# Nanobody replacements against an Oceanirhabdus sensory transduction regulator

The nanobody covered a surface of strands and adjoining loops, where hydrophobic side chains lay among polar and charged ones. This surface belonged to a sensory transduction regulator from Oceanirhabdus, possibly a single domain of it. All structures and changes in binding came from computation, not experiment.

Target: MLENTRKFHAYVVENNIPMNISESLKGYKVFKVPEIQEFNCGARANILVMITDDDLQVEIYLLNLLTVGEGKDKTAIYDYINRLNTQYPLSTFFENEGKINIRCTIPFNNNFDSKIIIDMINYLRQTVDEEYGRLRHLC

Starting nanobody: QVQLVESGGGLVQPGGRLRLSCAASGFTDDILALQWYRQSPGTERELVAAIMVIGGKIDYGDSVKGRFTISRDNAKTTVYLEMNSLKPEDTATYYCSAMSFSGDYWGRGTQVTVSS

This is the structural model for those sequences.
Amino acid sequence: MLENTRKFHAYVVENNIPMNISESLKGYKVFKVPEIQEFNCGARANILVMITDDDLQVEIYLLNLLTVGEGKDKTAIYDYINRLNTQYPLSTFFENEGKINIRCTIPFNNNFDSKIIIDMINYLRQTVDEEYGRLRHLC
Amino acid sequence: QVQLVESGGGLVQPGGRLRLSCAASGFTDDILALQWYRQSPGTERELVAAIMVIGGKIDYGDSVKGRFTISRDNAKTTVYLEMNSLKPEDTATYYCSAMSFSGDYWGRGTQVTVSS
């Protein structure tokens, strides 16, 4: 297990954070919050944290915030997502296979800090709390 | 109940081709990754190919790069392994695997034998 992956694993265990760890895809460790998380705005999402095989990047996902309904105007959804991504430079909203998601990627070198990962999960939650209502309306 | 059902294995000559399929069903949560592993008697199970559902990242074991191709049919949660230029050392039981938020799941495997 690479050093930053080991640090995050130890942090999760020491702080009793409810994450399950799966066998890596080549070089990835996948940290999964098993229960769907509910937000103040009423959104629900799964939380996923992945550490790259070079141990230099962390990817944080809040998955399946919304499902795009049949016949909805995808152009309007994509235009709004583009505006959100310019407004919130630390995150990326995206559509994948009919689902709306939010992601953050954090590069690390010799400055790895597991608490930053948790802080960025909370940043993503706050961003969702601010924008979910408008996104839901379009979906 | 989660089910992973592999098919398409068999006996083939060196240099031959096979296509494996894996049908995934019974998931009540999202699938995060679909994978093929293989194991020969007396060896450890090794990654052959993997695809992440989010972003579509694909990864291959070093010994199969350029010869094998993983793909999926999103509508049916089916994963495929196209195997070309088969060698005797590709002889193994091939297992389909799926990762979801609830756990990691495995099929029963399908035998591939590459022999003259």

Numbering runs sequentially along each chain, without an antibody scheme. Every replacement was in the nanobody, and each mutant was built from and compared with the running best, initially the starting design.

## L to E at position 32, A to L at 33, D to E at 59

This mutant was expected to be a much weaker binder. In CDR1, L32 had rested against target K32 and L48, whereas glutamate only grazed target L63 and N64. L33 gained contact with target L25, and CDR2 position 59 stayed against target K26. Trading a hydrophobic contact for a charge may have been costly, but that replacement was not isolated.

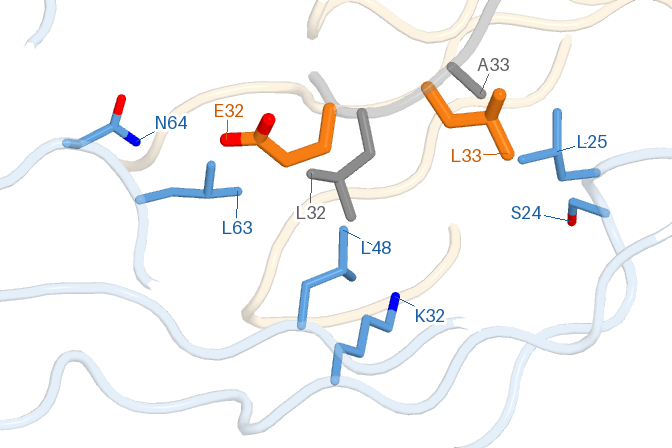
Positions 32 (L to E) and 33 (A to L) near target L25, K32 and L48, with old side chains gray, new ones orange and target residues blue. In every panel, a dashed line is a polar contact in that particular model; the text counts only contacts that most of the models share.

## F to L at position 101, D to N at 104

These CDR3 replacements were predicted to destabilize the complex. F101 had lain against target K32, N46, L48 and L63, and the smaller leucine no longer reached L63. D104 had hydrogen-bonded to target S22 and formed a salt bridge with K32, while neutral asparagine merely touched target S24. Either loss could have mattered.

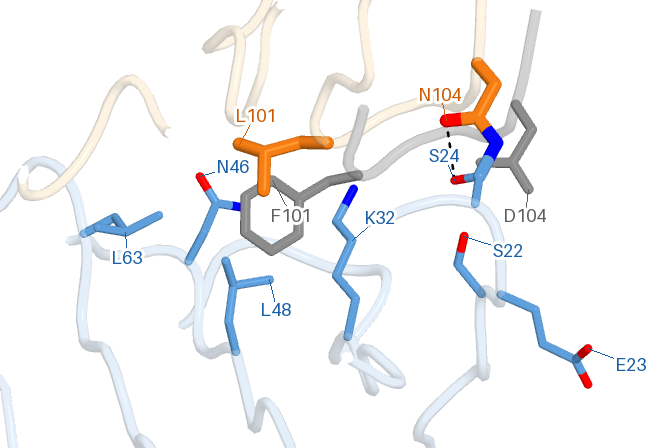
Positions 101 (F to L) and 104 (D to N) with target S22, K32, L48 and L63.

## S to N at position 100, F to Y at 101

Predicted stability was essentially unchanged. Position 100 kept its hydrogen bond to target K32, made through backbone and so available to either residue. Y101 retained only target N46 among the phenylalanine's partners, suggesting that the full set was not essential.

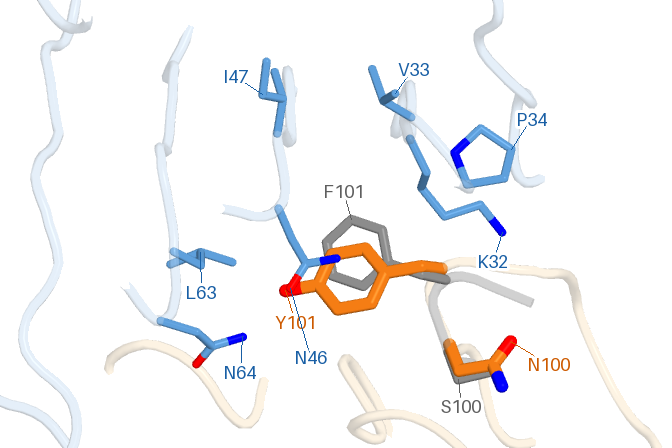
Positions 100 (S to N) and 101 (F to Y) with target K32, N46 and L63.

## D to Y at position 59

The mutant was expected to bind about as well as the running best. Tyrosine exchanged the aspartate's contact with target K26 for a hydrogen bond to target Y28, and the nanobody backbone at V53 and G55 bonded to target N96. These additions brought no evident net gain.

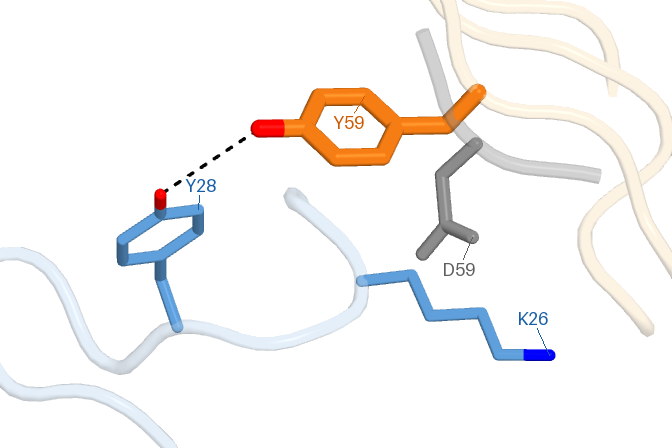
Position 59 (D to Y) with target K26 and Y28.

## Q to G at position 35, V to N at 53, F to M at 101

Little change in binding was predicted. Glycine gave up the contact between Q35 and target L25, while position 53 still only brushed target N96 and E97. Methionine kept target K32 and N46 but lost L48 and L63. A new salt bridge from nanobody K76 to target E97 may have compensated.

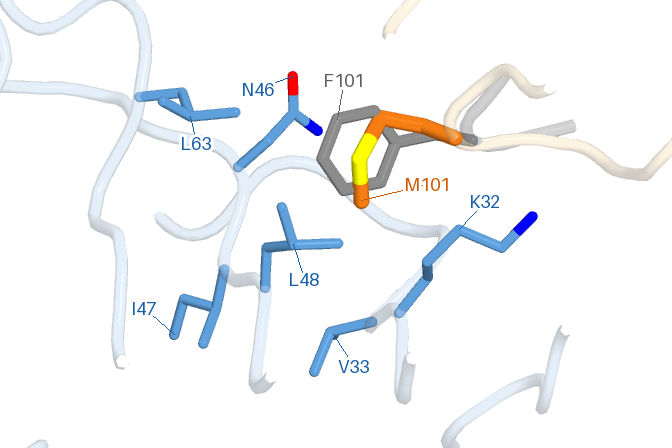
Position 101 (F to M) with target K32, N46, L48 and L63.

## M to Y at position 52, F to S at 101, D to N at 104

A much weaker binder was expected. The nanobody could not be placed reliably, so its new contacts were unknown. The replacements altered M52, which had met target L25 and M50, and removed both the ring at 101 and the charge at 104.

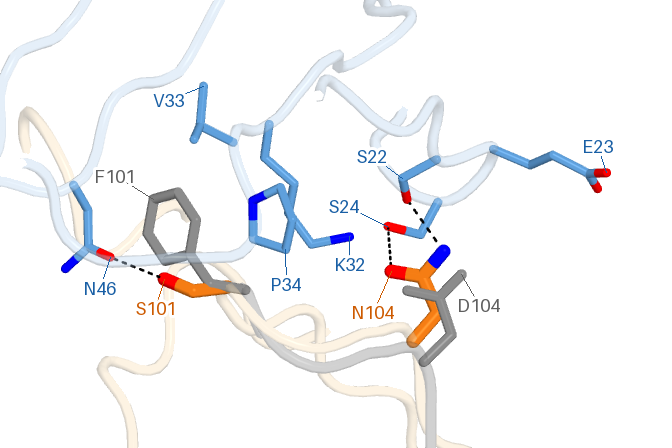
Positions 101 (F to S) and 104 (D to N) with target S22, K32 and N46.

## D to H at position 104

This single replacement was predicted to destabilize the complex. Histidine leaned against target E23 and hydrogen-bonded to it, abandoning the aspartate's bonds to target S22 and K32. New hydrogen bonds elsewhere did not make up the difference, suggesting that a small acidic side chain suited this spot beside a serine and a lysine.

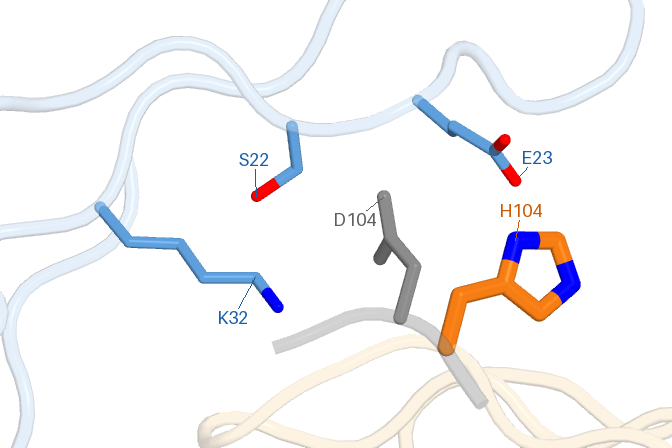
Position 104 (D to H) with target S22, E23 and K32.

## D to L at position 30, K to L at 57

The pair left predicted stability about where it was. L30 traded a hydrogen bond with target N64 for hydrophobic contact with target L63. L57 lost the lysine's bond to target Y28 and scarcely reached K26. The old polar contacts appeared dispensable, though gains elsewhere could have masked a cost.

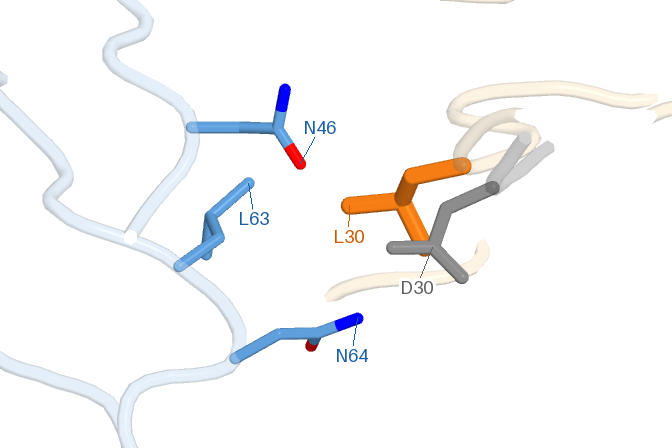
Position 30 (D to L) with target L63 and N64.

## A to I at position 33, D to I at 104

This mutant was expected to be a weaker binder. I33 found no lasting partner, where alanine had grazed target L25. I104 reached L25 but could not reproduce the aspartate's polar bonds to target S22 and K32, the likelier source of the decline.

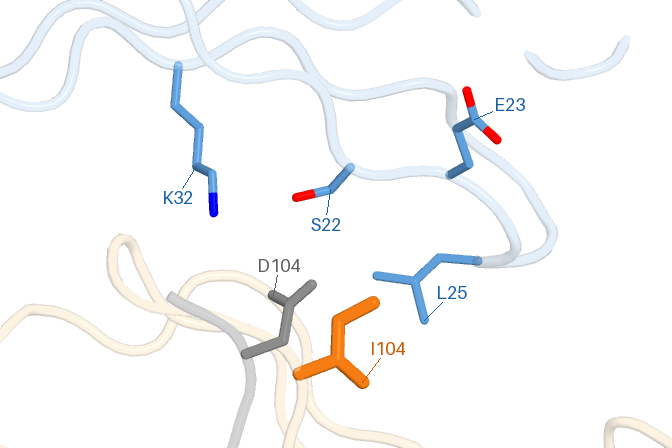
Position 104 (D to I) with target S22, L25 and K32.

## F to W at position 101, D to K at 104

Severe destabilization was predicted, and no trustworthy arrangement of the complex emerged. Tryptophan enlarged the ring beside target N46 and L48, while lysine reversed the charge that had paired with target K32. Crowding and repulsion were both plausible, but neither was demonstrated.

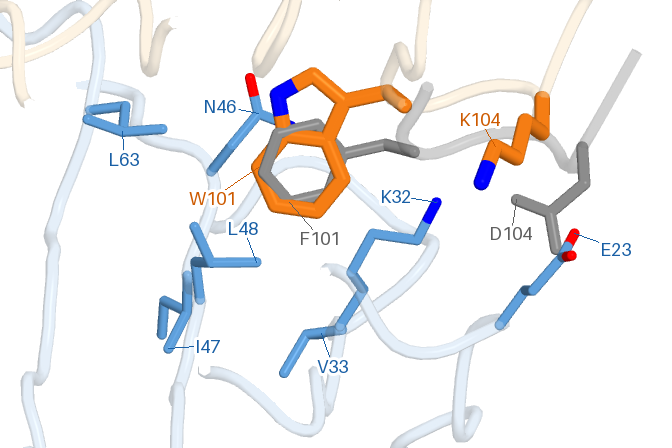
Positions 101 (F to W) and 104 (D to K) with target K32, N46 and L48.

## A to Q at position 50

The mutant was expected to be a stronger binder and became the running best. This CDR2 alanine had hardly reached target L25. Glutamine lay along L25 and K26 and hydrogen-bonded to the K26 backbone, apparently supplying both the length and the polar tip to engage that loop. The nanobody backbone also gained bonds from V53 to target N96 and from Y60 to K26.

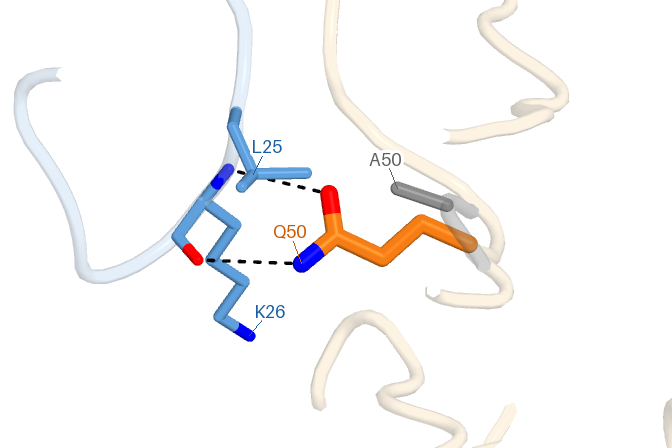
Position 50 (A to Q) with target L25 and K26.

## I to P at position 54

No appreciable change in stability was predicted, so the running best kept isoleucine. Proline preserved contact with target Y61 and L63, lost F94 and added a backbone hydrogen bond to target N96. The bond from nanobody Y60 to target K26 disappeared, and gains and losses seemed to balance.

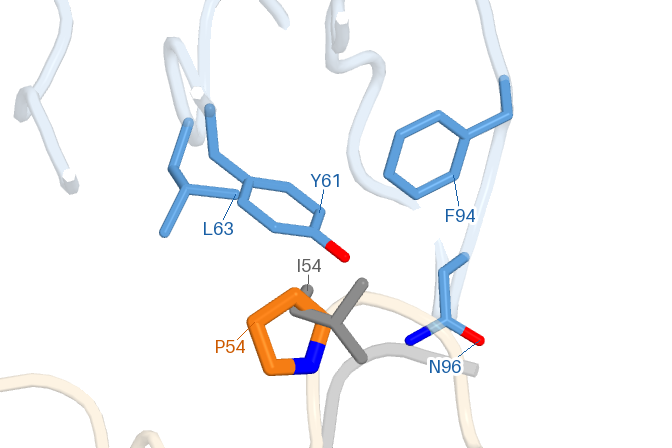
Position 54 (I to P) with target Y61, L63, F94 and N96.

## M to F at position 52, G to N at 56

Together these were predicted to stabilize the complex, and both entered the running best. F52 met the same target residues as methionine, L25 and M50, while position 56 had no persistent partner before or after. The contacts alone did not explain the gain, although a rigid ring may have fitted that hydrophobic surface better.

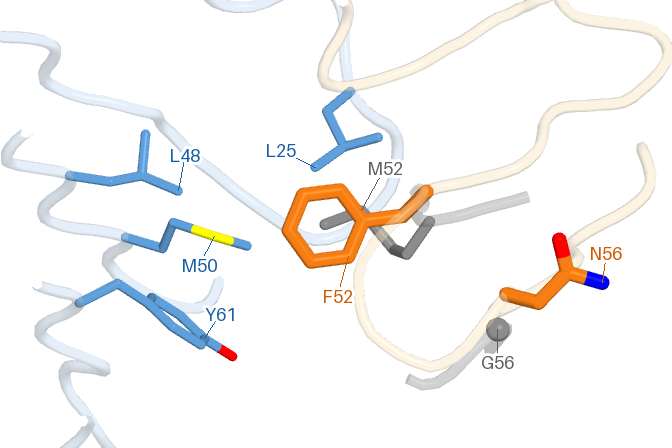
Positions 52 (M to F) and 56 (G to N) with target L25, L48, M50 and Y61.

## Q to A at position 50, F to M at 52

Restoring these starting residues was expected to give a far weaker binder. Alanine lost the glutamine's hold on target L25 and K26, while methionine still touched target L25 and M50. N56 remained, so it evidently could not sustain the earlier gains alone.

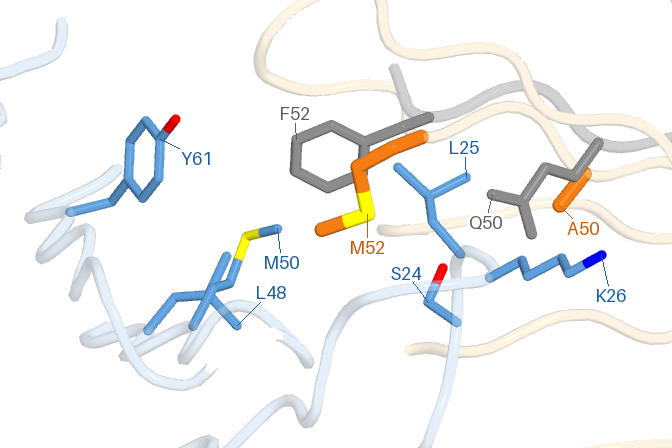
Positions 50 (Q to A) and 52 (F to M) with target L25, K26 and M50.

## I to P at position 54, G to D at 55, F to Y at 101

A stronger binder was predicted, and this mutant became the running best. P54 kept target L63 and bonded to N96 through backbone. D55 gave up the glycine's bond to N96, but took over contact with target F94 and formed a salt bridge with target R103. Y101 kept target N46 and L48 while losing L63. Elsewhere, nanobody F52 gained target L48 and Y61, and D104 lost its salt bridge.

Earlier mutants carrying P54 or Y101 had changed little, which pointed to D55 or the combination, though D55 was never tried alone.

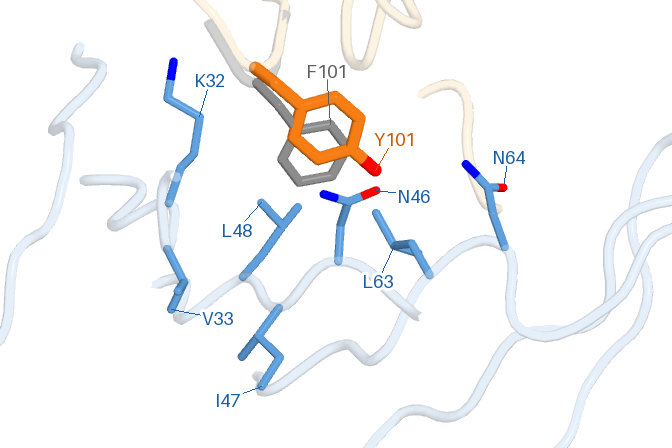
Position 101 (F to Y) with target N46, L48 and L63.

## Q to E at position 50

The replacement was predicted to destabilize the complex. Glutamate still touched target L25 and bonded to the K26 backbone, and it added bonds to S24 and the L25 backbone. However, its side chain no longer lay along K26, and nanobody Y101 lost target L48. The cost of partly burying a charge may have outweighed the extra hydrogen bonds.

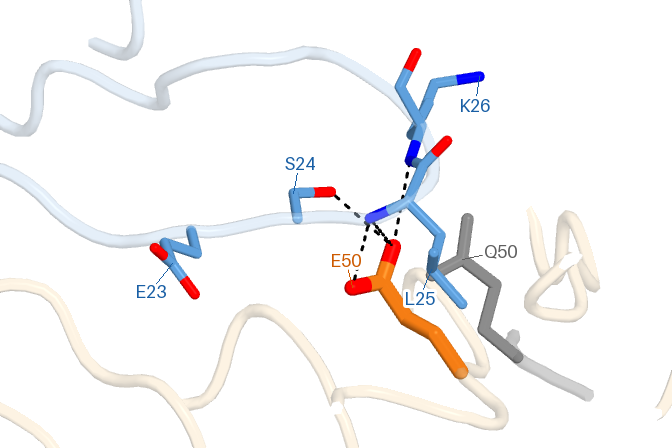
Position 50 (Q to E) with target S24, L25 and K26.

## L to T at position 32, Q to N at 35, V to I at 53

This combination was expected to be a weaker binder. Threonine lost the leucine's contact with target L48. N35 kept the hydrogen bond to the target S24 backbone but no longer nestled against that residue, and position 53 retained its backbone bond to target N96. The smaller side chains at 32 and 35 probably left a looser fit.

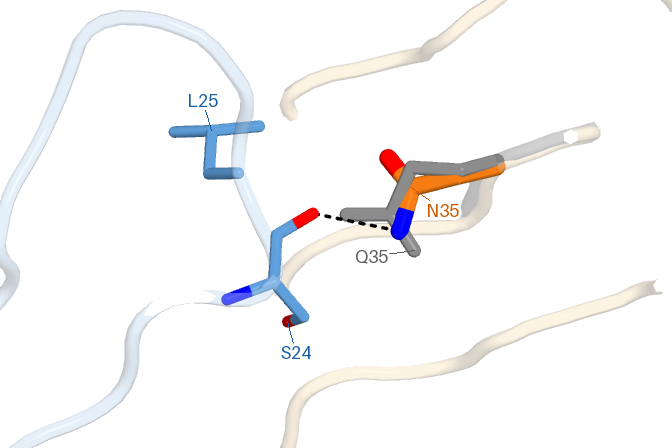
Position 35 (Q to N) with target S24 and L25.

## D to H at position 30, F to L at 52

A large loss of stability was predicted. H30 preserved the hydrogen bond to target N64 and added close contact with it. F52 had spanned target L48, M50 and Y61, whereas leucine reached only M50. Losing the ring was the likelier cause, although it was not tested separately.

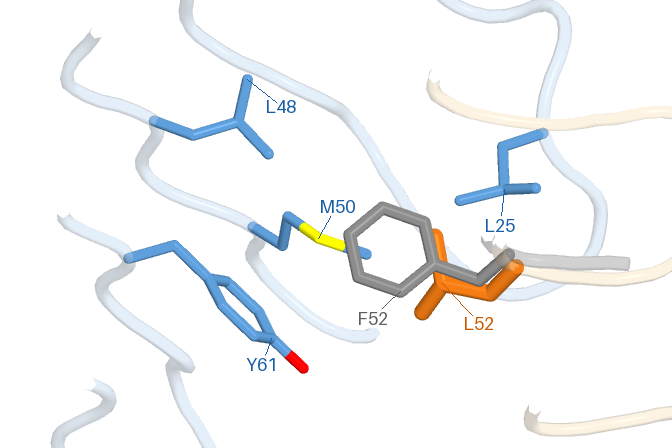
Position 52 (F to L) with target L48, M50 and Y61.

## The final design and what the target favored

The best design carried Q50, F52, P54, D55, N56 and Y101. It was expected to be a much stronger binder than the starting nanobody, and its interface was modelled with confidence.

Final nanobody: QVQLVESGGGLVQPGGRLRLSCAASGFTDDILALQWYRQSPGTERELVAQIFVPDNKIDYGDSVKGRFTISRDNAKTTVYLEMNSLKPEDTATYYCSAMSYSGDYWGRGTQVTVSS

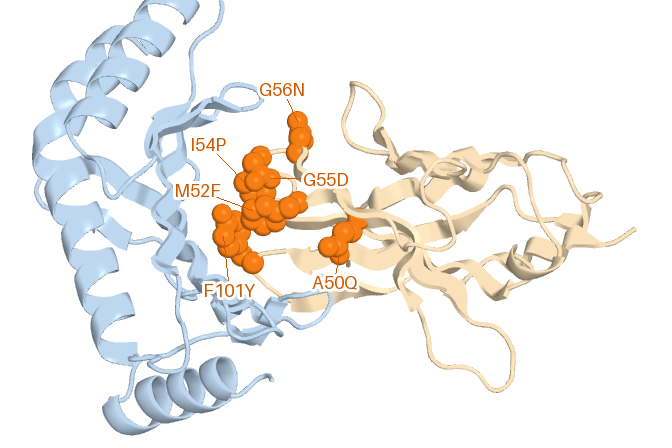
The whole final complex, with the target pale blue, the nanobody pale orange and side chains that differ from the start as orange spheres.

The predictions favored an interface carried largely by CDR2. Position 50 preferred neutral glutamine against target L25 and K26, over both alanine and glutamate. Phenylalanine at 52 covered the hydrophobic patch of target L48, M50 and Y61. Beside it, the backbone at 53 and 54 bonded to target N96, acidic D55 paired with target R103, and polar N56 bonded to target N96 and E97. Support for the replacements at 52 through 56 came from combinations.

In CDR3, position 101 accepted phenylalanine, tyrosine or methionine near target N46. Position 104 favored aspartate: every mutant that replaced it was predicted to be weaker, although the final D104 held target S22, E23 and S24 without its original salt bridge. In CDR1, the predictions supported keeping hydrophobic L32 against target L48.

They argued against a negative charge at 50, a polar residue at 32, a smaller side chain at 52 and any tested replacement at 104. Extra hydrogen bonds were not enough by themselves to make a stronger predicted binder.